User: The target is a DUF1963 domain-containing protein from Planctomycetia.

Target sequence: MDEFPEVKLLPADGREVSGDTKFGGRPQFVQSRNTPECCGRPMALLVQVDGLDFPEAGLPDSALAYLYVCRQCFQVSSDLQCM

Starting antibody Fv, numbered sequentially along each chain: VH: QVQLQQSDAELVKPGASVKISCKASGYTSKRLIIHWVKQKPEQGLEWIGYIVPYYGITKYNEKFKGKATLTADKSSSTAYMQLNSLTSEDSAVYFCKMDGLGYWGQGTTLTVSS VL: DIVMTQSQKFMSTSLGNRVSVTCKASQNVYKFLAWFQQKPGQSPKTLIYSASNRHSGVPDRFTGSGSGTDFTLTINNVQSEDLAEYFCQQYYRSPRTFGGGTKLEIK

The predicted pose of the binder on its target:
Amino acid sequence: MDEFPEVKLLPADGREVSGDTKFGGRPQFVQSRNTPECCGRPMALLVQVDGLDFPEAGLPDSALAYLYVCRQCFQVSSDLQCM
Amino acid sequence: QVQLQQSDAELVKPGASVKISCKASGYTSKRLIIHWVKQKPEQGLEWIGYIVPYYGITKYNEKFKGKATLTADKSSSTAYMQLNSLTSEDSAVYFCKMDGLGYWGQGTTLTVSS
Amino acid sequence: DIVMTQSQKFMSTSLGNRVSVTCKASQNVYKFLAWFQQKPGQSPKTLIYSASNRHSGVPDRFTGSGSGTDFTLTINNVQSEDLAEYFCQQYYRSPRTFGGGTKLEIK
């Protein structure tokens, strides 16, 4: 599995963050595990955004948003989890 | 295993205050989010609000602002809900619930009686 | 506030039958809807999230369907342990709101 290295992303405005807004690594699921597949393999997590870090987005119940990419064909996919 | 343990049932007089606790165990994340829910007999469930104990972030149902105050002790992963100026309308079972995973505490029965 | 309506407060059925519990939202909640089961004297238990996804450990005889404003929880092959009250809940917008509940009785 070709995971990207995990890199914590910090907002330039200096707001305090949860640590779950990140580049790469494994998706941190809050509901069920649900990694999309492409080209016969799981897609890689490119970015995960924590709604707790960005309340201005107005996401449902401080959701986590995911952006995935296929490392073969570079198709992207997205998902949102909350509960 | 993940568990939410709530404090014991309370019998209190009108006008008093009460503080109900909810301790999370078996879960060690800064993103622990604890919701509070009210259930009266023969009535539905009402969402009170949530707290993120590590960050102290709260969100309230407007209906419960002034009635409920959510606090936490992040070192023990314990959430608290204080209910003020109690009346018989506050008699209910109160649940805490984890966000995401859906684990519920066992409930705390509050009886407000003169 | 988004009002969630469960028009049937009570339902009665026999073992092995199929029942459907309905839930209507006062405005579009997309698929941000959960179903809970509460047995007498117990805490609620999550059955369905995102309108149709079963929570871990929930038997496949429980299915959720619908989106937008009209949602259904279907229980196939009803078992004696399904005696409970069933609530829908929207989590699209704060405050989270619950339906009034549907009590399922088994003859």

All structures and effects on binding here come from computation, not experiment.

What does VH R31K + VL R96L do?

Advisor: VH R31, in CDR-H1, forms a salt bridge with target D50, lies against L52 and L64, and hydrogen-bonds to the S62 backbone. VL R96, in CDR-L3, pairs with target D61 and bonds to the M83 backbone. The mutant is far less likely to bind, by the model, and cannot be placed reliably. Lysine keeps the charge but lacks arginine's branched hydrogen-bonding tip, while leucine offers neither, so either mutation could be responsible.

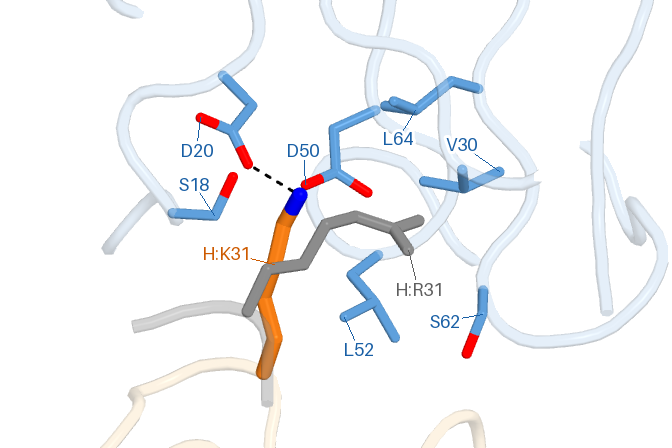
VH R31K near target D50, L52, S62 and L64, with the old side chain gray, the new one orange and target residues blue. In every panel, a dashed line is a polar contact in that particular model; the discussion ignores those that don't recur across predictions.

User: And VH I57V + VL Y92L?

Advisor: VH I57 has no stable target contact, and VL Y92 only grazes target P60. The modelled interface improves, making this the working design. VH V57 meets target S18, while VL L92 rests on P60 and bonds backbone to backbone with D61. VH CDR-H3 also gains backbone bonds to target V30 and M83, suggesting that the smaller side chains let the loops settle closer.

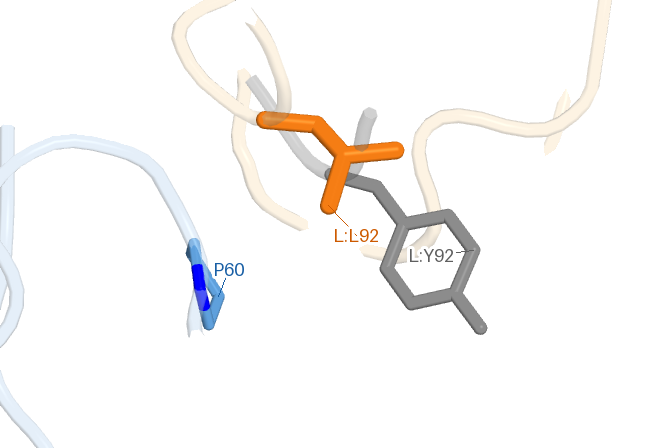
VL Y92L beside target P60.

User: What about VH D99S + VL Y91A + VL R96L?

Advisor: VH D99 hydrogen-bonds to target S62, VL Y91 covers target C82 and M83, and VL R96 engages target D61, S62 and M83. This mutant underperforms in silico. VH S99 keeps its bond, but VL A91 and L96 touch only target M83. Losing the salt bridge and the ring over target C82 probably matters.

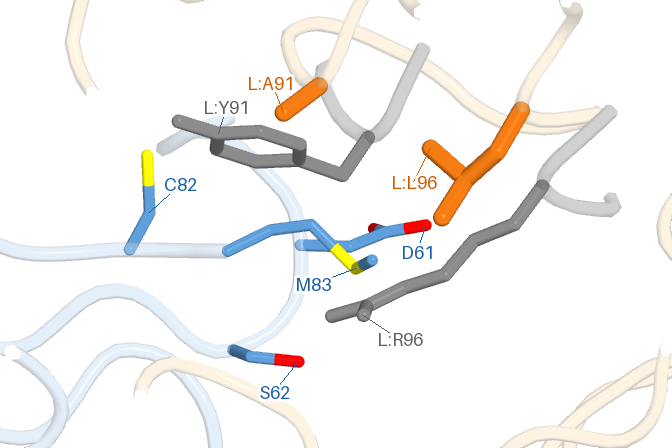
VL Y91A + VL R96L with target D61, S62, C82 and M83.

User: How does VH Y55N + VH D99S fare?

Advisor: VH Y55, in CDR-H2, lies along target V17 and S18, bonding to K8 and the G19 backbone. VH D99 bonds to target S62. The pair is predicted to be harmful. VH S99 switches to the target M83 backbone, and VH N55 has no lasting contact, perhaps because asparagine is too short.

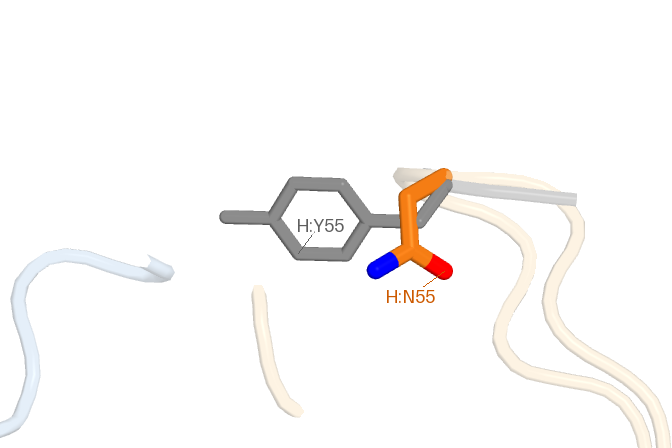
VH Y55N, with the old binder overlaid on the new pose and no target residue near enough to draw.

User: What happens with VH G100S + VL Y91H + VL L92F?

Advisor: VH G100 shares a backbone bond with target M83. VL Y91 covers target C82 and M83, and VL L92 contacts target P60 and D61. The mutant outperforms the working design in silico and replaces it. VH S100 trades its backbone bond for contact with target V30, while VL H91 and F92 keep their predecessors' partners. Aromatic rings often stack well on proline, which may favor VL F92, though no mutation is tested alone.

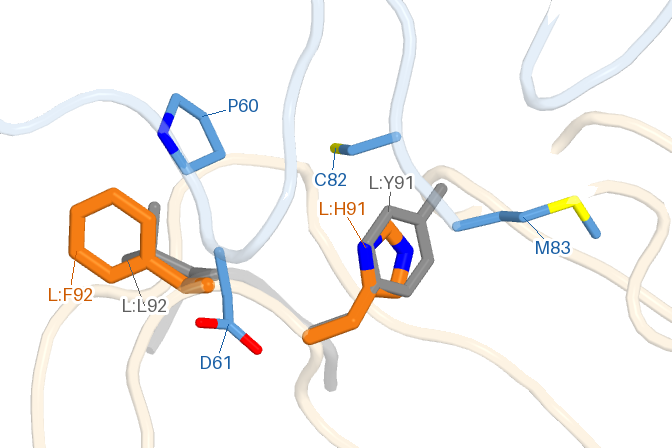
VL Y91H + VL L92F with target P60, D61, C82 and M83.

User: And VH Y55R + VH G102E + VL R96S?

Advisor: VH Y55 contacts target K8 and V17 through G19, VH G102 brushes target M83, and VL R96 holds target D61, S62 and M83. The modelled interface deteriorates sharply. VH R55 keeps only target S18, VH E102 still just brushes M83, and VL S96 loses its hold. The missing salt bridge is a plausible cause, as serine is short and uncharged.

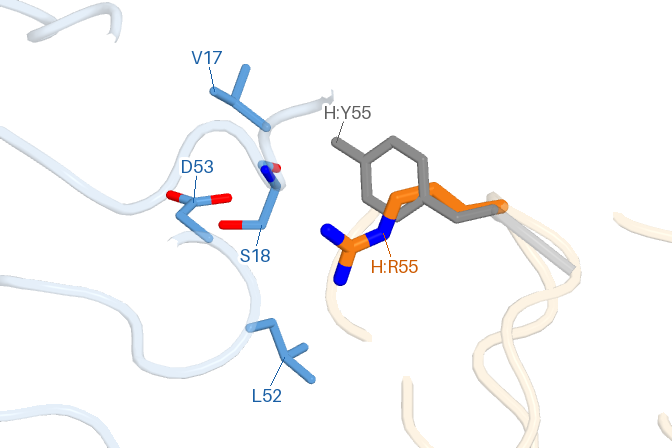
VH Y55R near target V17, S18, L52 and D53, with the old binder overlaid on the new pose.

User: What about VL H91R + VL F92I?

Advisor: VL H91 sits on target C82 and M83, and VL F92 on target P60, with a backbone bond to D61. Binding becomes much less likely, by the model, and no dependable pose emerges. Arginine may put charge against a largely nonpolar patch, and isoleucine, branching closer to the backbone than leucine or phenylalanine, may strain the loop.

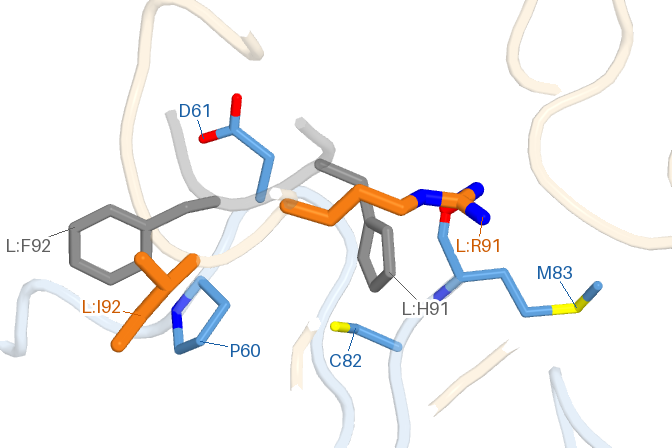
VL H91R + VL F92I with target P60, D61, C82 and M83.

User: What does VH Y55R + VL S50K do?

Advisor: VH Y55 contacts target K8 and V17 through G19, and VL S50, in CDR-L2, hydrogen-bonds to target Q31. This is predicted to be very harmful. VH R55 reaches target S18 and D53, and VL K50 reaches target D79 and the L80 backbone. Despite the new salt bridges, VL F92 loses its bond to target D61, so the long lysine may be displacing the binder.

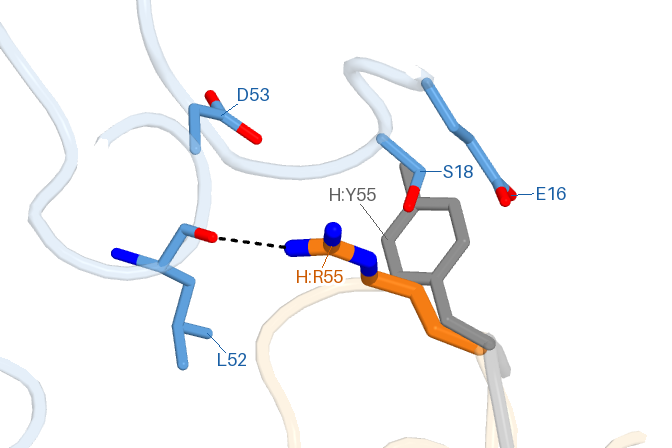
VH Y55R near target E16, S18, L52 and D53, with the old binder overlaid on the new pose.

User: And VH L101P + VL R93K + VL R96Y?

Advisor: VH L101 shares a backbone bond with target V30, VL R93 bonds to the target G58 and L59 backbones, and VL R96 holds target D61, S62 and M83. The mutant underperforms badly in silico, leaving its placement uncertain. Proline cannot donate a backbone hydrogen bond, and both VL arginines are gone, so several causes are possible.

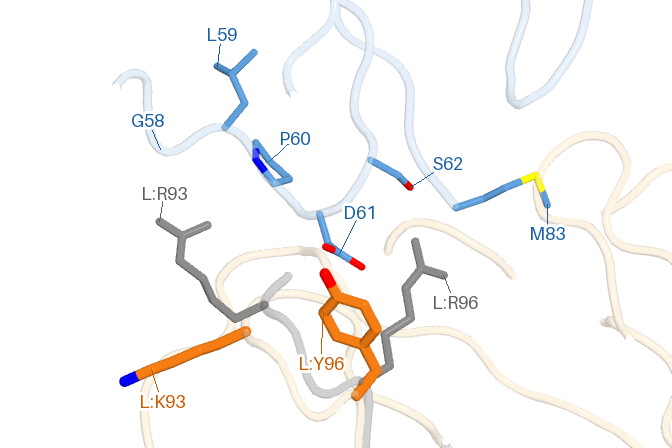
VL R96Y + VL R93K overlaid on the earlier design's pose, with target G58 through S62 and M83.

User: How about VH S29Y + VL R93K + VL R96L?

Advisor: VH S29 hydrogen-bonds to target Q28, while VL R93 and R96 grip the target's G58 to S62 loop and M83. The modelled interface deteriorates greatly. VH Y29 leans on target Q28, but neither VL K93 nor L96 keeps a stable contact. That loop seems to need arginine's hydrogen bonds as well as its charge.

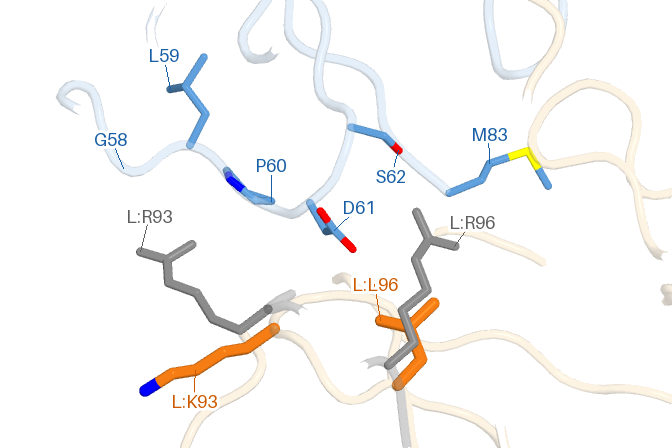
VL R96L + VL R93K with target G58 through S62 and M83.

User: What happens with VH P53V + VH Y55R?

Advisor: VH P53 has no stable target contact, and VH Y55 contacts target K8 and V17 through G19. The pair is predicted to be helpful and enters the working design. VH V53 stays off the target. VH R55 touches target S18 and bonds to the G19 backbone, but sits near the like-charged K8. These contacts do not explain the gain, though replacing proline may relax CDR-H2. The earlier VH Y55R setbacks may therefore reflect the accompanying mutations, or a need for VH V53.

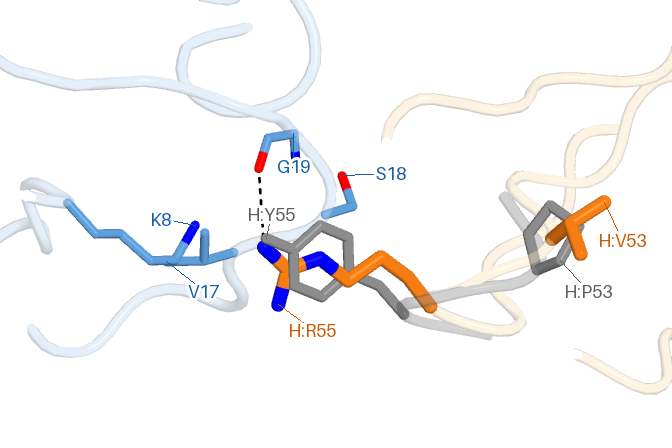
VH Y55R + VH P53V with target K8, V17, S18 and G19.

User: And VH Y27N + VL R93M?

Advisor: VH Y27 hydrogen-bonds to target Q28, and VL R93 to the target G58 and L59 backbones. By the model, this mutant is far less likely to bind. Neither replacement holds a contact, and new salt bridges elsewhere do not compensate. Asparagine probably falls short, and methionine's side chain cannot donate hydrogen bonds.

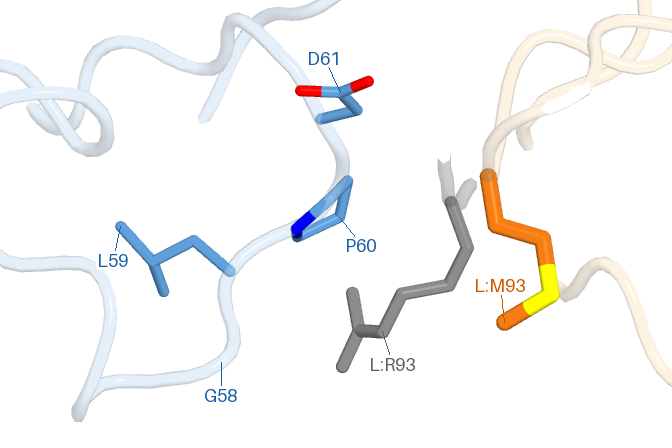
VL R93M beside target G58, L59, P60 and D61.

User: What about VH R31S + VH R55N?

Advisor: VH R31 pairs with target D50 and contacts Q28, S62 and L64, while VH R55 meets target S18 and G19. The mutations are predicted to be severely harmful, with no trustworthy pose. Both shorten the side chain and remove its charge, and losing the salt bridge to target D50 may be especially costly.

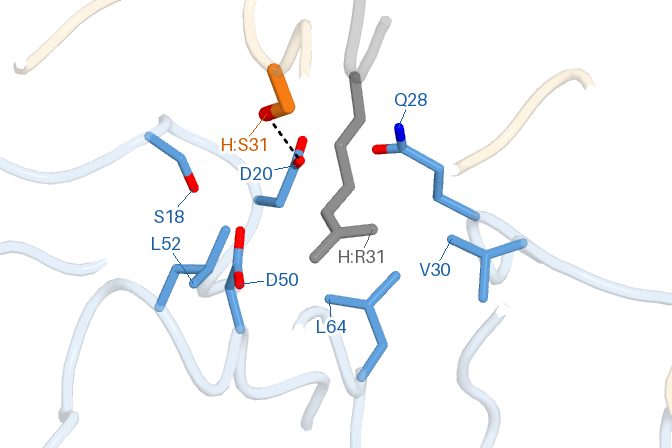
VH R31S near target Q28, D50, L52 and L64.

User: How does VH R55L + VL F32Y fare?

Advisor: VH R55 touches target S18 and bonds to the G19 backbone. VL F32, in CDR-L1, nestles against target P60, L80 and C82. The mutant underperforms in silico. VH L55 keeps target S18 but loses the bond, and VL Y32 keeps the same neighbors. The lost bond, or a hydroxyl in a nonpolar patch, could account for the decline.

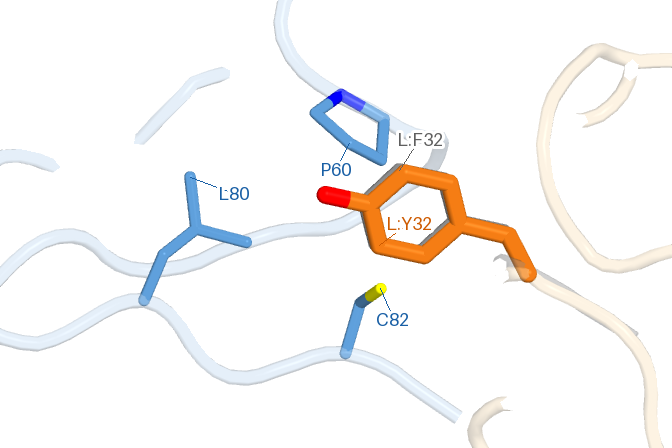
VL F32Y with target P60, L80 and C82.

User: And VH L101V + VL S94G?

Advisor: VH L101 shares a backbone bond with target V30, and VL S94 hydrogen-bonds to target D61. The modelled interface deteriorates markedly. VH V101 keeps its bond, but VL G94 hardly reaches target D61, and VH Y27 lets go of target Q28. Glycine removes a hydroxyl and may loosen CDR-L3, though the valine could contribute too.

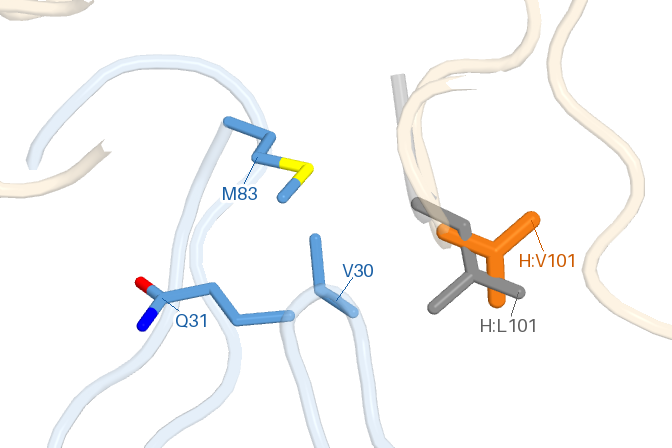
VH L101V with target V30, Q31 and M83.

User: Which design is best overall, and what does this target want?

Advisor: The best carries VH P53V + VH Y55R + VH I57V + VH G100S + VL Y91H + VL Y92F. By the model, it is far more likely to bind than the start, and its interface is predicted with confidence.

Final design: VH: QVQLQQSDAELVKPGASVKISCKASGYTSKRLIIHWVKQKPEQGLEWIGYIVVYRGVTKYNEKFKGKATLTADKSSSTAYMQLNSLTSEDSAVYFCKMDSLGYWGQGTTLTVSS VL: DIVMTQSQKFMSTSLGNRVSVTCKASQNVYKFLAWFQQKPGQSPKTLIYSASNRHSGVPDRFTGSGSGTDFTLTINNVQSEDLAEYFCQQHFRSPRTFGGGTKLEIK

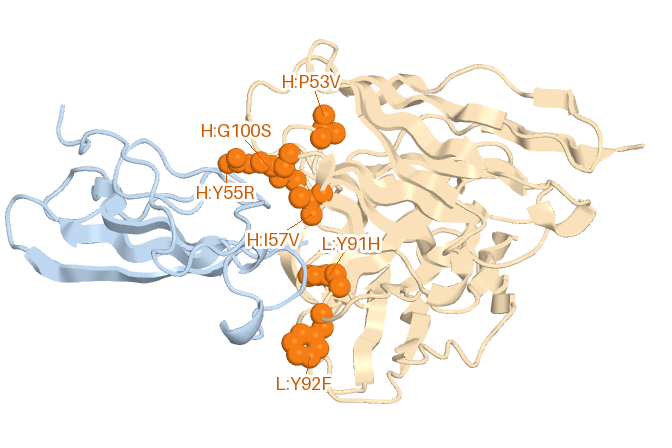
The final complex, with the target pale blue, the binder pale orange and side chains that differ from the start as orange spheres.

The predictions favor arginine at VH 31 for target D50, at VL 96 for target D61, S62 and M83, and at VL 93 for the target G58 and L59 backbones. They favor rings at VL 32, 91 and 92 over the patch formed by target P60, L80, C82 and M83.

Around these, they favor hydroxyls at VH 27 and 29 for target Q28, and serines at VL 50 and 94 for target Q31 and D61. VH D99 bonds to target S62, and VH S100 and L101 meet target V30. Near target S18 and G19, a long hydrogen-bond donor suits VH 55, with arginine favored alongside VH V53 and V57.

Since every mutant combines mutations, individual roles remain inferences. The predictions argue against replacing the arginines at VH 31, VL 93 and VL 96, even with lysine, against charge at VL 91 or proline at VH 101, and against trading established hydrogen bonds for new salt bridges.